Engineer: The target is an AraC-type arabinose-binding/dimerisation domain-containing protein from Pseudomonas, possibly just one domain of it. What site does our 64-residue minibinder face?

Target: MPVHRHDRFFQVHYVKSGTVRVYLDDQQYVESGPMFFLTPPTVPHSFVTEADSDGHVLTVRQQLVWLLIEADSSLAPAGAQLPAACVALAHLGLEYAGEVRRLDYLFEELSEEVVSDRPGRSAALDSLTRLIMISL

Starting binder: MKTEEEQVEEAIELYEKAIEEDPDIILPFYRDGIYVLGVMDKDGNVYESPFRTTDEEVLAYLFN

This is the structural model for those sequences.
Amino acid sequence: MPVHRHDRFFQVHYVKSGTVRVYLDDQQYVESGPMFFLTPPTVPHSFVTEADSDGHVLTVRQQLVWLLIEADSSLAPAGAQLPAACVALAHLGLEYAGEVRRLDYLFEELSEEVVSDRPGRSAALDSLTRLIMISL
Amino acid sequence: MKTEEEQVEEAIELYEKAIEEDPDIILPFYRDGIYVLGVMDKDGNVYESPFRTTDEEVLAYLFN
């Protein structure tokens, strides 16, 4: 996949399993799931996953990200945009195992809501997206 | 009953319409042997389009 960028969207790439090679803002990473990487608007990126990879790409309109920042300054101090990042969750210590399980759960619930036919699906997707953004 | 080609066409149509209308959320994912493209537009309407494919170009386009 060629290097590209998105002008209006923030992305969270969550790779549950499998190996991924990531080019992100002039750096390269090779990581195995569970991992995530963040591609803020305008940041050049590309990635290649192995054939059996399991993952999600959460693409969010940047205006929604800014509303989250206004509600919780811990996400980005002084009104700054969330930075590009690549986090190998498998390399975190055991004290982070609960946080890793929570993030995995949130992505699983997000996909479940997309395919559900229940009232309130849009509110659930919005709430789950906000929780994912806070947990990064 | 839709063919795999028809499923991919529908997913691409949903994706292309979505990016033209500035949606709140686009969420492609893989689950239980099936790909799904999810979209939530600015009005809160949610759409999903399941598809199966081995075409790497389709996957790169939708998971960009």
């Amino acid at each position: 996949m060629p290097v590209h960028r998105h002008d209006r969207f923030f992305q969270v790439h969550y790779v549950k399993s499998g190996t991924v090679r990531v080019y992100l803002d002039d750096q390269q990473y090779v990581e195995s799931g569970p991992m995530f990487f963040l591609t803020p608007p305008t940041v050049p990126h590309s990635f290649v996953t192995e054939a059996d990879s399991d993952g999600h790409v959460l693409t969010v309109r940047q205006q929604l990200v800014w509303l989250l920042i206004e509600a919780d300054s811990s996400l980005a101090p002084a009104g700054a945009q969330l930075p590009a990042a690549c986090v190998a969750l498998a390399h975190l210590g055991l004290e982070y195992a609960g946080e890793v399980r929570r993030l995995d759960y949130l992505f699983e619930e997000l996909s479940e809501e997309v395919v559900s036919d229940r009232p309130g699906r849009s509110a659930a997707l919005d709430s789950l997206t906000r929780l994912i953004m806070i947990s990064l | 009953m839709k063919t795999e080609e028809e499923q991919v066409e529908e997913a691409i149509e949903l994706y292309e319409k979505a990016i033209e209308e500035d949606p709140d959320i686009i969420l492609p994912f893989y689950r239980d042997g099936i790909y799904v493209l999810g979209v939530m537009d600015k009005d809160g309407n949610v759409y999903e389009s399941p598809f199966r494919t081995t075409d790497e170009e389709v996957l790169a386009y939708l998971f960009n």

Analyst: The site combines strands with neighboring helices. The binder's first strand pairs with the target's backbone from Gly55 to Arg61. All structures here are modeled, so every effect on binding is a prediction rather than a measurement.

Engineer: The first trial is M40K. Binder Met40, in the second strand, rests against target Ser122 and Leu125.

Analyst: Predicted affinity falls sharply, and the binder has no reliable placement. In this sequence, methionine may be needed to cover the nonpolar Leu125.

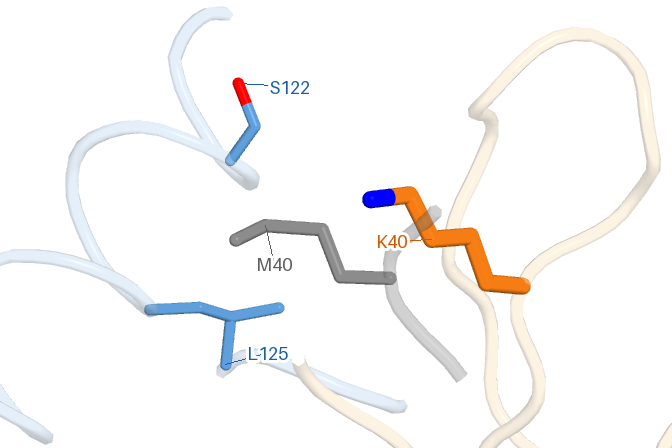
M40K laid onto the parent's pose near target Ser122 and Leu125, with the old side chain gray, the new one orange and target residues blue. Throughout, dashed lines are the polar contacts of just the one model drawn; the discussion ignores those that don't recur across predictions.

Engineer: What about K42E? This loop lysine lies against target Arg61.

Analyst: Predicted binding is much weaker, with no dependable bound structure. An acid beside arginine looks attractive, so the contacts don't explain this.

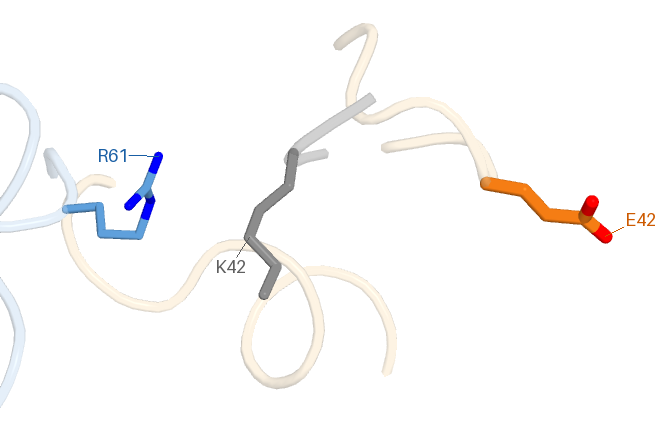
K42E overlaid on the parent's pose beside target Arg61.

Engineer: R31K changes a first-strand arginine that touches target Glu112 and forms a salt bridge with it.

Analyst: Predicted affinity is about the same, and the parent sequence stays. Lysine keeps the salt bridge, suggesting that either positive side chain serves.

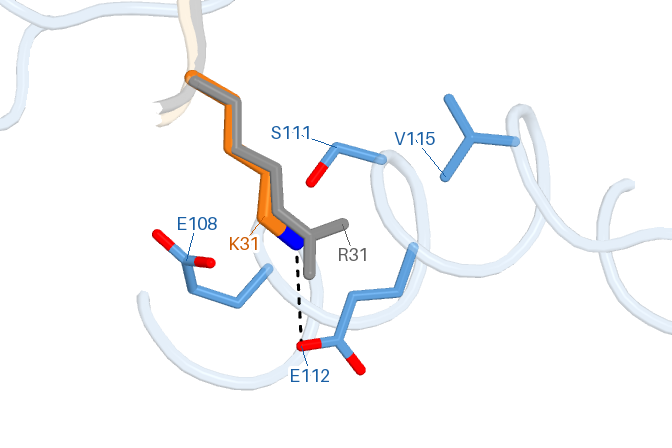
R31K with target Glu108, Ser111, Glu112 and Val115.

Engineer: And I25L, where the first strand meets target Leu125?

Analyst: It is predicted to impair binding severely, leaving no clear docking position. Isoleucine branches next to the backbone, which favors strands, so shape may matter as much as hydrophobicity.

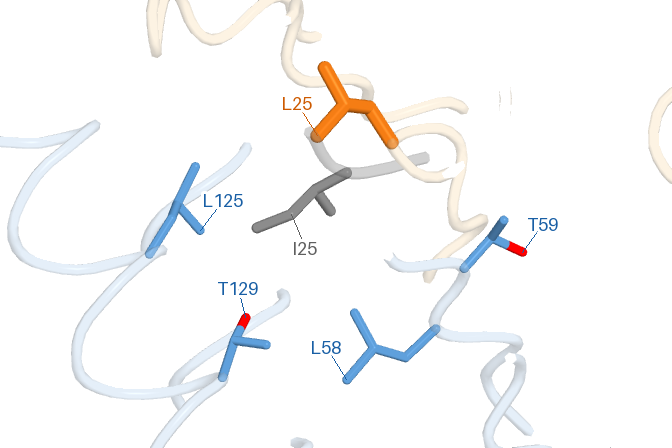
I25L superposed on the parent's pose near target Leu58, Leu125 and Thr129.

Engineer: F29D replaces a first-strand ring lying against target His56, Ser111 and Val114.

Analyst: Predicted affinity falls steeply, and the binder's placement becomes uncertain. Aspartate probably loses the ring's packing while putting charge on a partly nonpolar patch.

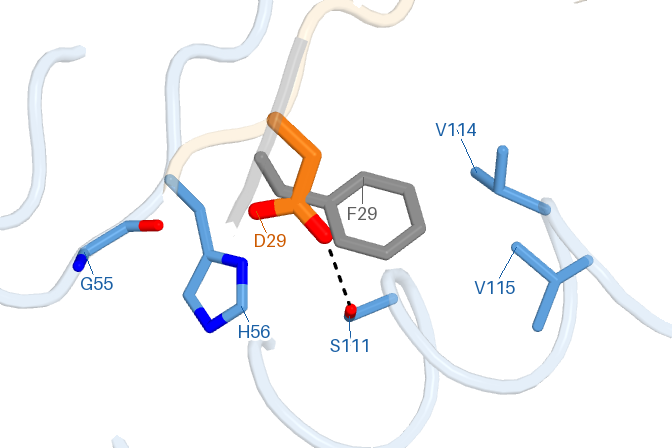
F29D with target His56, Ser111 and Val114.

Engineer: P23D alters the loop proline just before that strand, which contacts target Phe9.

Analyst: Predicted binding is weaker. Aspartate only grazes target Phe9 and Arg61. Binder Tyr30 gains contacts, but binder Asp24 loses its backbone hydrogen bond to target Arg61, and binder Ile25 leaves target Leu125. The start of the strand seems to loosen.

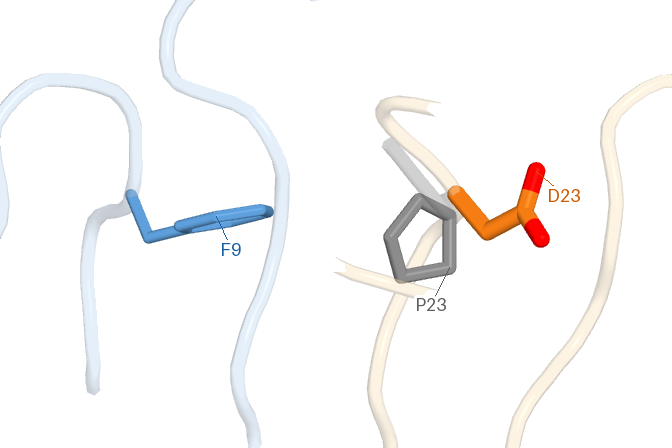
P23D beside target Phe9.

Engineer: Next come I19E, I26T, R31K and F63W together. On the target, the first helix's Ile19 bonds to Arg8 through its backbone, the first strand's Ile26 pairs with Thr59, binder Arg31 bridges to Glu112, and the second helix's Phe63 touches Val57.

Analyst: The set is predicted to impair binding greatly, and no convincing complex emerges. R31K was neutral alone, so suspicion falls on the other three, which can't be separated.

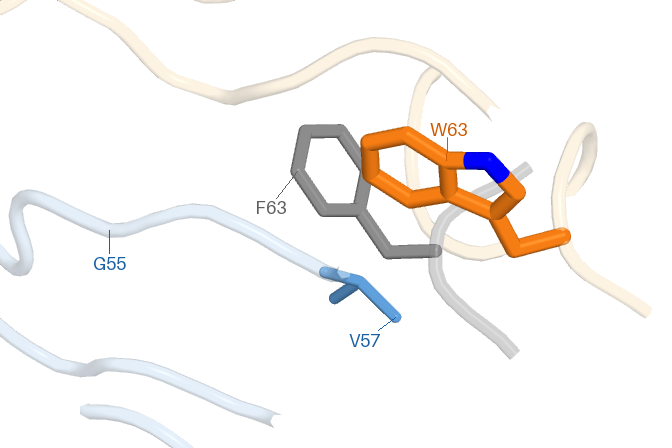
F63W laid onto the parent's pose near target Gly55 and Val57.

Engineer: How about P28I with F63L? Both old residues touch target Val57, and binder Pro28, in the first strand, also pairs with its backbone.

Analyst: Predicted affinity rises greatly, and this becomes the parent sequence. Binder Ile28 keeps the backbone bond, while binder Leu63 meets target Phe47. Binder Arg31 gives up target Glu112. Replacing proline may regularize the strand, and leucine may fit better, but neither mutation is isolated.

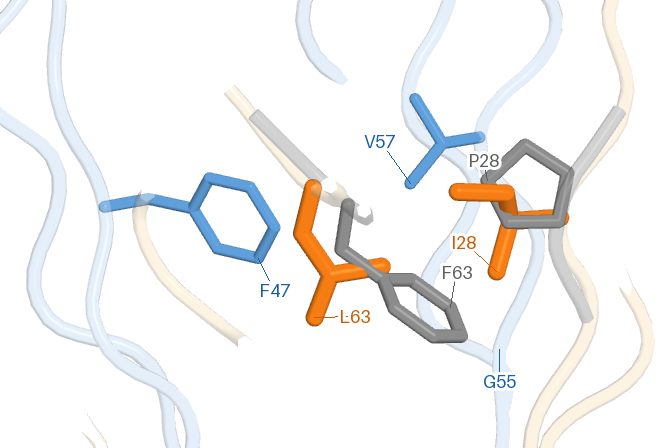
P28I and F63L with target Phe47, Gly55 and Val57.

Engineer: Now L27F, Y30N, D32A and M40F. In the first strand, binder Leu27 nestles among target His56, Leu58 and Leu110, and binder Tyr30 lies along target Ser53 to His56. Binder loop residue Asp32 contacts target Asp52 and Ser53, and binder Met40 covers target Ser122 and Leu125.

Analyst: Predicted binding is far weaker. Binder Asn30 keeps the pairing with target Gly55 but loses the ring's packing. Target Leu125 now touches binder Phe27 and loses binder positions 25 and 40. Bulkier rings may disrupt that cluster, though no single mutation can be blamed.

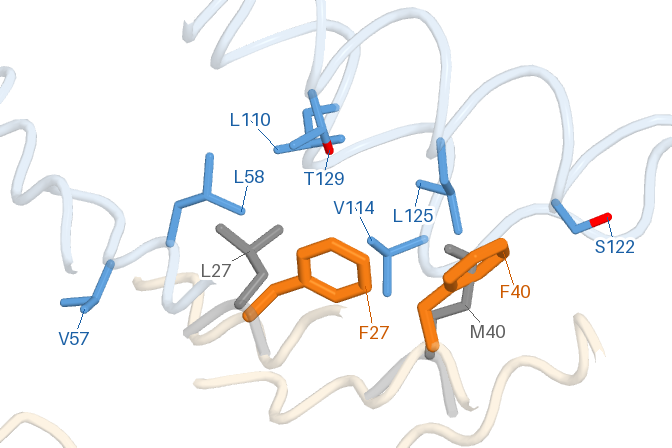
L27F and M40F with target Leu58, Leu110, Ser122 and Leu125.

Engineer: What of I26D with G44T? Binder Ile26 pairs with target Thr59, and the binder's third-strand Gly44 skims target Ser122.

Analyst: Predicted affinity falls a long way, with no trustworthy placement. Aspartate is a poor strand former, and threonine may not fit where glycine did. Either could be responsible.

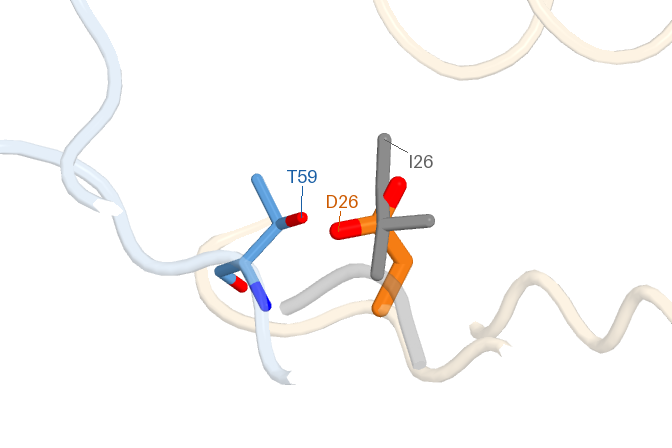
I26D beside target Thr59.

Engineer: Take I26V, L27G, Y30R and E48Y. Binder Ile26 and Tyr30 pair with target Thr59 and Gly55, binder Leu27 meets target Leu58 and Leu110, and the binder's third-strand Glu48 touches target Val115.

Analyst: Together they are predicted to impair binding. Both pairings survive, binder Arg30 bridges to target Asp54, and binder Tyr48 reaches target Val114. However, binder Gly27 has almost no contact, and the hole it leaves plausibly outweighs those gains.

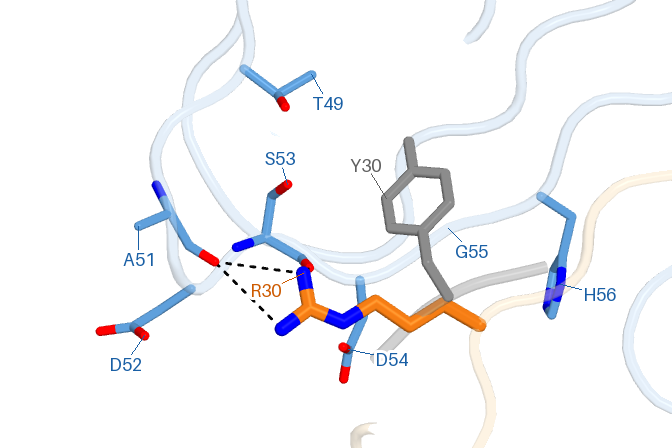
Y30R with target Ala51, Ser53, Asp54 and Gly55.

Engineer: P23A returns to the loop proline against target Phe9.

Analyst: Predicted binding is stronger, so P23A joins the parent sequence. Alanine only brushes target Phe9 and Arg61, but binder Asp22 now settles against target Arg8. A small, neutral residue may let the loop adjust without the charge that aspartate brought.

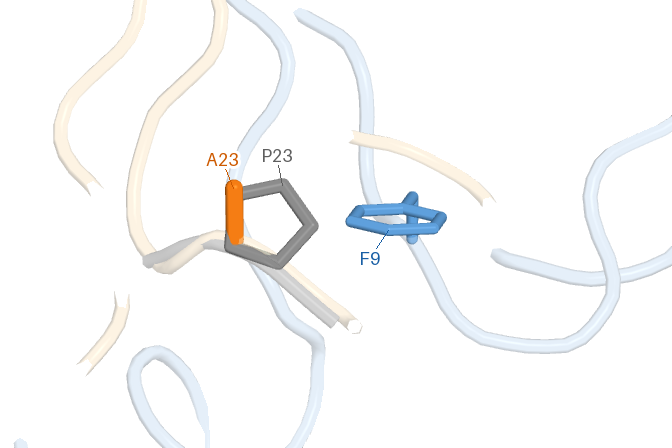
P23A beside target Phe9.

Engineer: And E48K with A60S? Binder Glu48 contacts target Val115, while Ala60, in the binder's second helix, hardly reaches target His4.

Analyst: Predicted affinity holds roughly level, and neither is kept. The lysine hydrogen-bonds to the backbone of target Val115, and the serine to target His4. Such bonds may merely replace bonds to water.

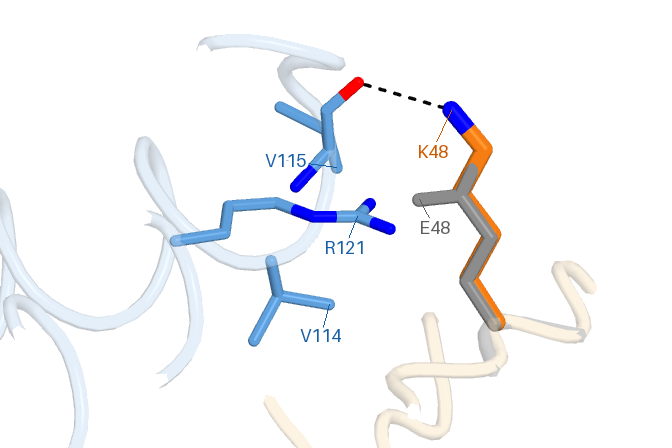
E48K with target Val114, Val115 and Arg121.

Engineer: Consider A23D, F29Q, G44N and N64Y. Binder Ala23 and Gly44 make only glancing contacts. Binder Phe29 covers target His56, Ser111, Val114 and Val115, and the binder's terminal Asn64 hydrogen-bonds with target His6, His45 and Phe47.

Analyst: Predicted affinity falls. Binder Asn44 gains contact with target Ser122, but binder Gln29 misses both valines and binder Tyr64 loses the hydrogen bonds. Either loss could matter, as could aspartate at 23, which was unfavorable earlier.

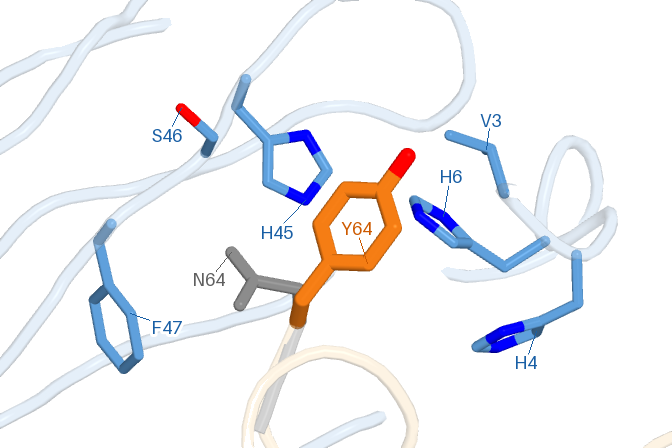
N64Y with target His4, His6, His45 and Phe47.

Engineer: What about A18G and G38K? The binder's first-helix Ala18 lightly touches target Phe9, as its second-strand Gly38 does target Val114.

Analyst: The pair is predicted to impair binding. Binder Lys38 presses on target Val114, while binder Phe29 loses both target valines and binder Val46 loses its bond to target Arg121. Lysine may crowd out the ring, and glycine may destabilize the helix.

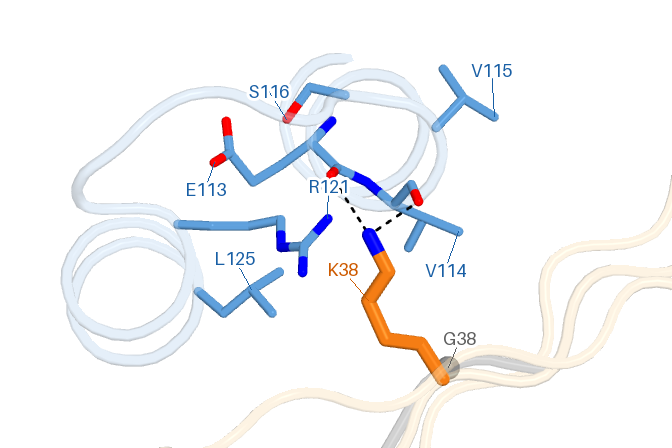
G38K with target Val114, Val115 and Arg121.

Engineer: Next are D22N, D24K, L27P and R31L. Binder Asp22 and Asp24 form salt bridges with target Arg8 and Arg61, binder Leu27 sits against target Leu58 and Leu110, and binder Arg31 now bridges to target Asp54 and Glu108.

Analyst: Predicted binding is much weaker, without a credible bound arrangement. The mutations remove complementary charges and put proline into the pairing strand, and either change could be enough.

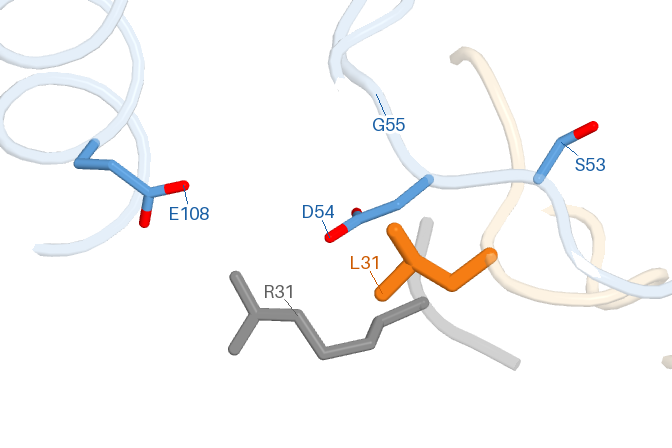
R31L with target Asp54 and Glu108.

Engineer: How do M40K, E48K, T54K and E56K fare? Binder Met40 touches target Ser122 and Leu125, and binder Glu48 touches target Val115. The binder's loop Thr54 and second-helix Glu56 have no lasting target contact.

Analyst: They are predicted to improve binding, and all four enter the parent sequence. Binder Lys40 keeps methionine's contacts and adds a salt bridge to target Asp126. Binder Lys48 bonds to the backbone of target Val115, while the other two lysines find no steady partner. M40K alone was strongly unfavorable in the starting binder, so context matters. Perhaps a better-seated strand or the accompanying charge changes now let lysine fit.

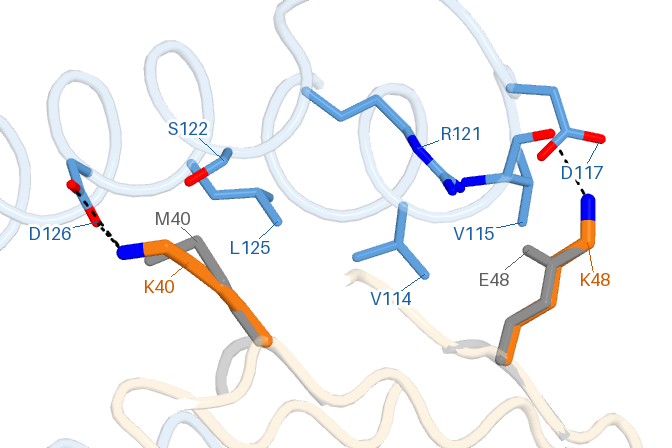
M40K and E48K with target Val115, Ser122, Leu125 and Asp126.

Engineer: A23G trims the loop alanine that just reaches target Phe9 and Arg61.

Analyst: Predicted binding is essentially unchanged, so alanine stays. The backbones of binder Gly23 and Ala18 bond to target Arg61, but binder Asp22 and Asp24 lose their salt bridges. The changes may cancel.

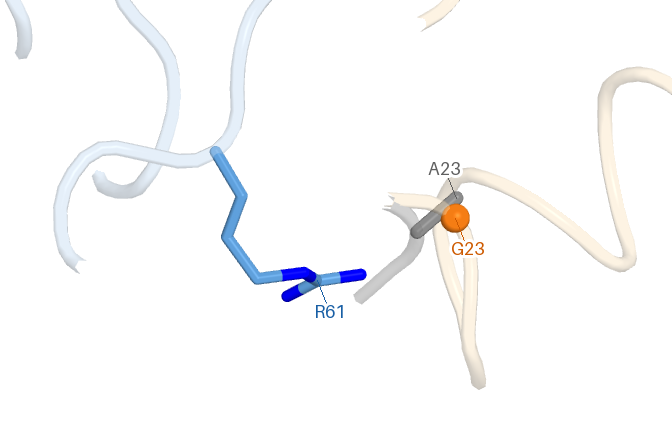
A23G beside target Arg61.

Engineer: Which design is best overall?

Analyst: The one carrying P23A, P28I, M40K, E48K, T54K, E56K and F63L. Its predicted binding is far stronger than the starting binder's, and its interface is modeled with confidence.

Final binder: MKTEEEQVEEAIELYEKAIEEDADIILIFYRDGIYVLGVKDKDGNVYKSPFRTKDKEVLAYLLN

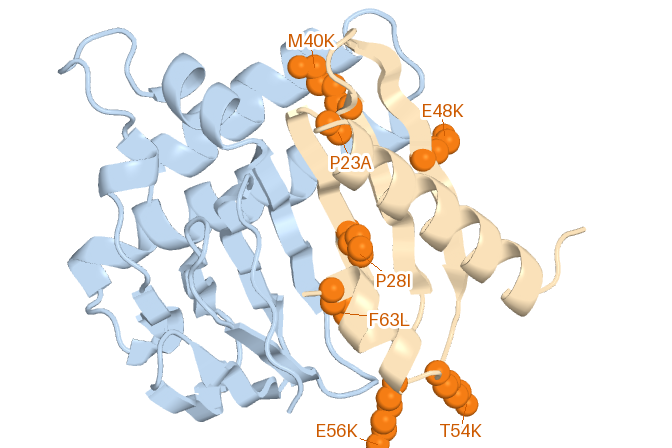
The final complex, with the target pale blue, the binder pale orange and side chains that differ from the start as orange spheres.

Engineer: What does this target want from a binder?

Analyst: The predictions favor a strand whose positions 24, 26, 28 and 30 pair with target Arg61, Thr59, Val57 and Gly55. Along it, hydrophobic Ile25, Leu27 and Phe29 reach the target's helices, and Tyr30 lies along the target's strand. Isoleucine at 28 is favored together with leucine at 63.

Around that core, the favored binder has acids at 22 and 24 for target Arg8 and Arg61, a small neutral residue at 23, and Asn64 bonding near the target's histidines. Lysine at 40 can reach target Asp126, but is favored only in the later combination.

The predictions argue against aspartate at binder positions 23 or 29, leucine at 25 and glutamate at 42. Less certainly, because those mutations came in groups, they also discourage polar residues at 26, replacing binder Leu27, or adding bulk at 38.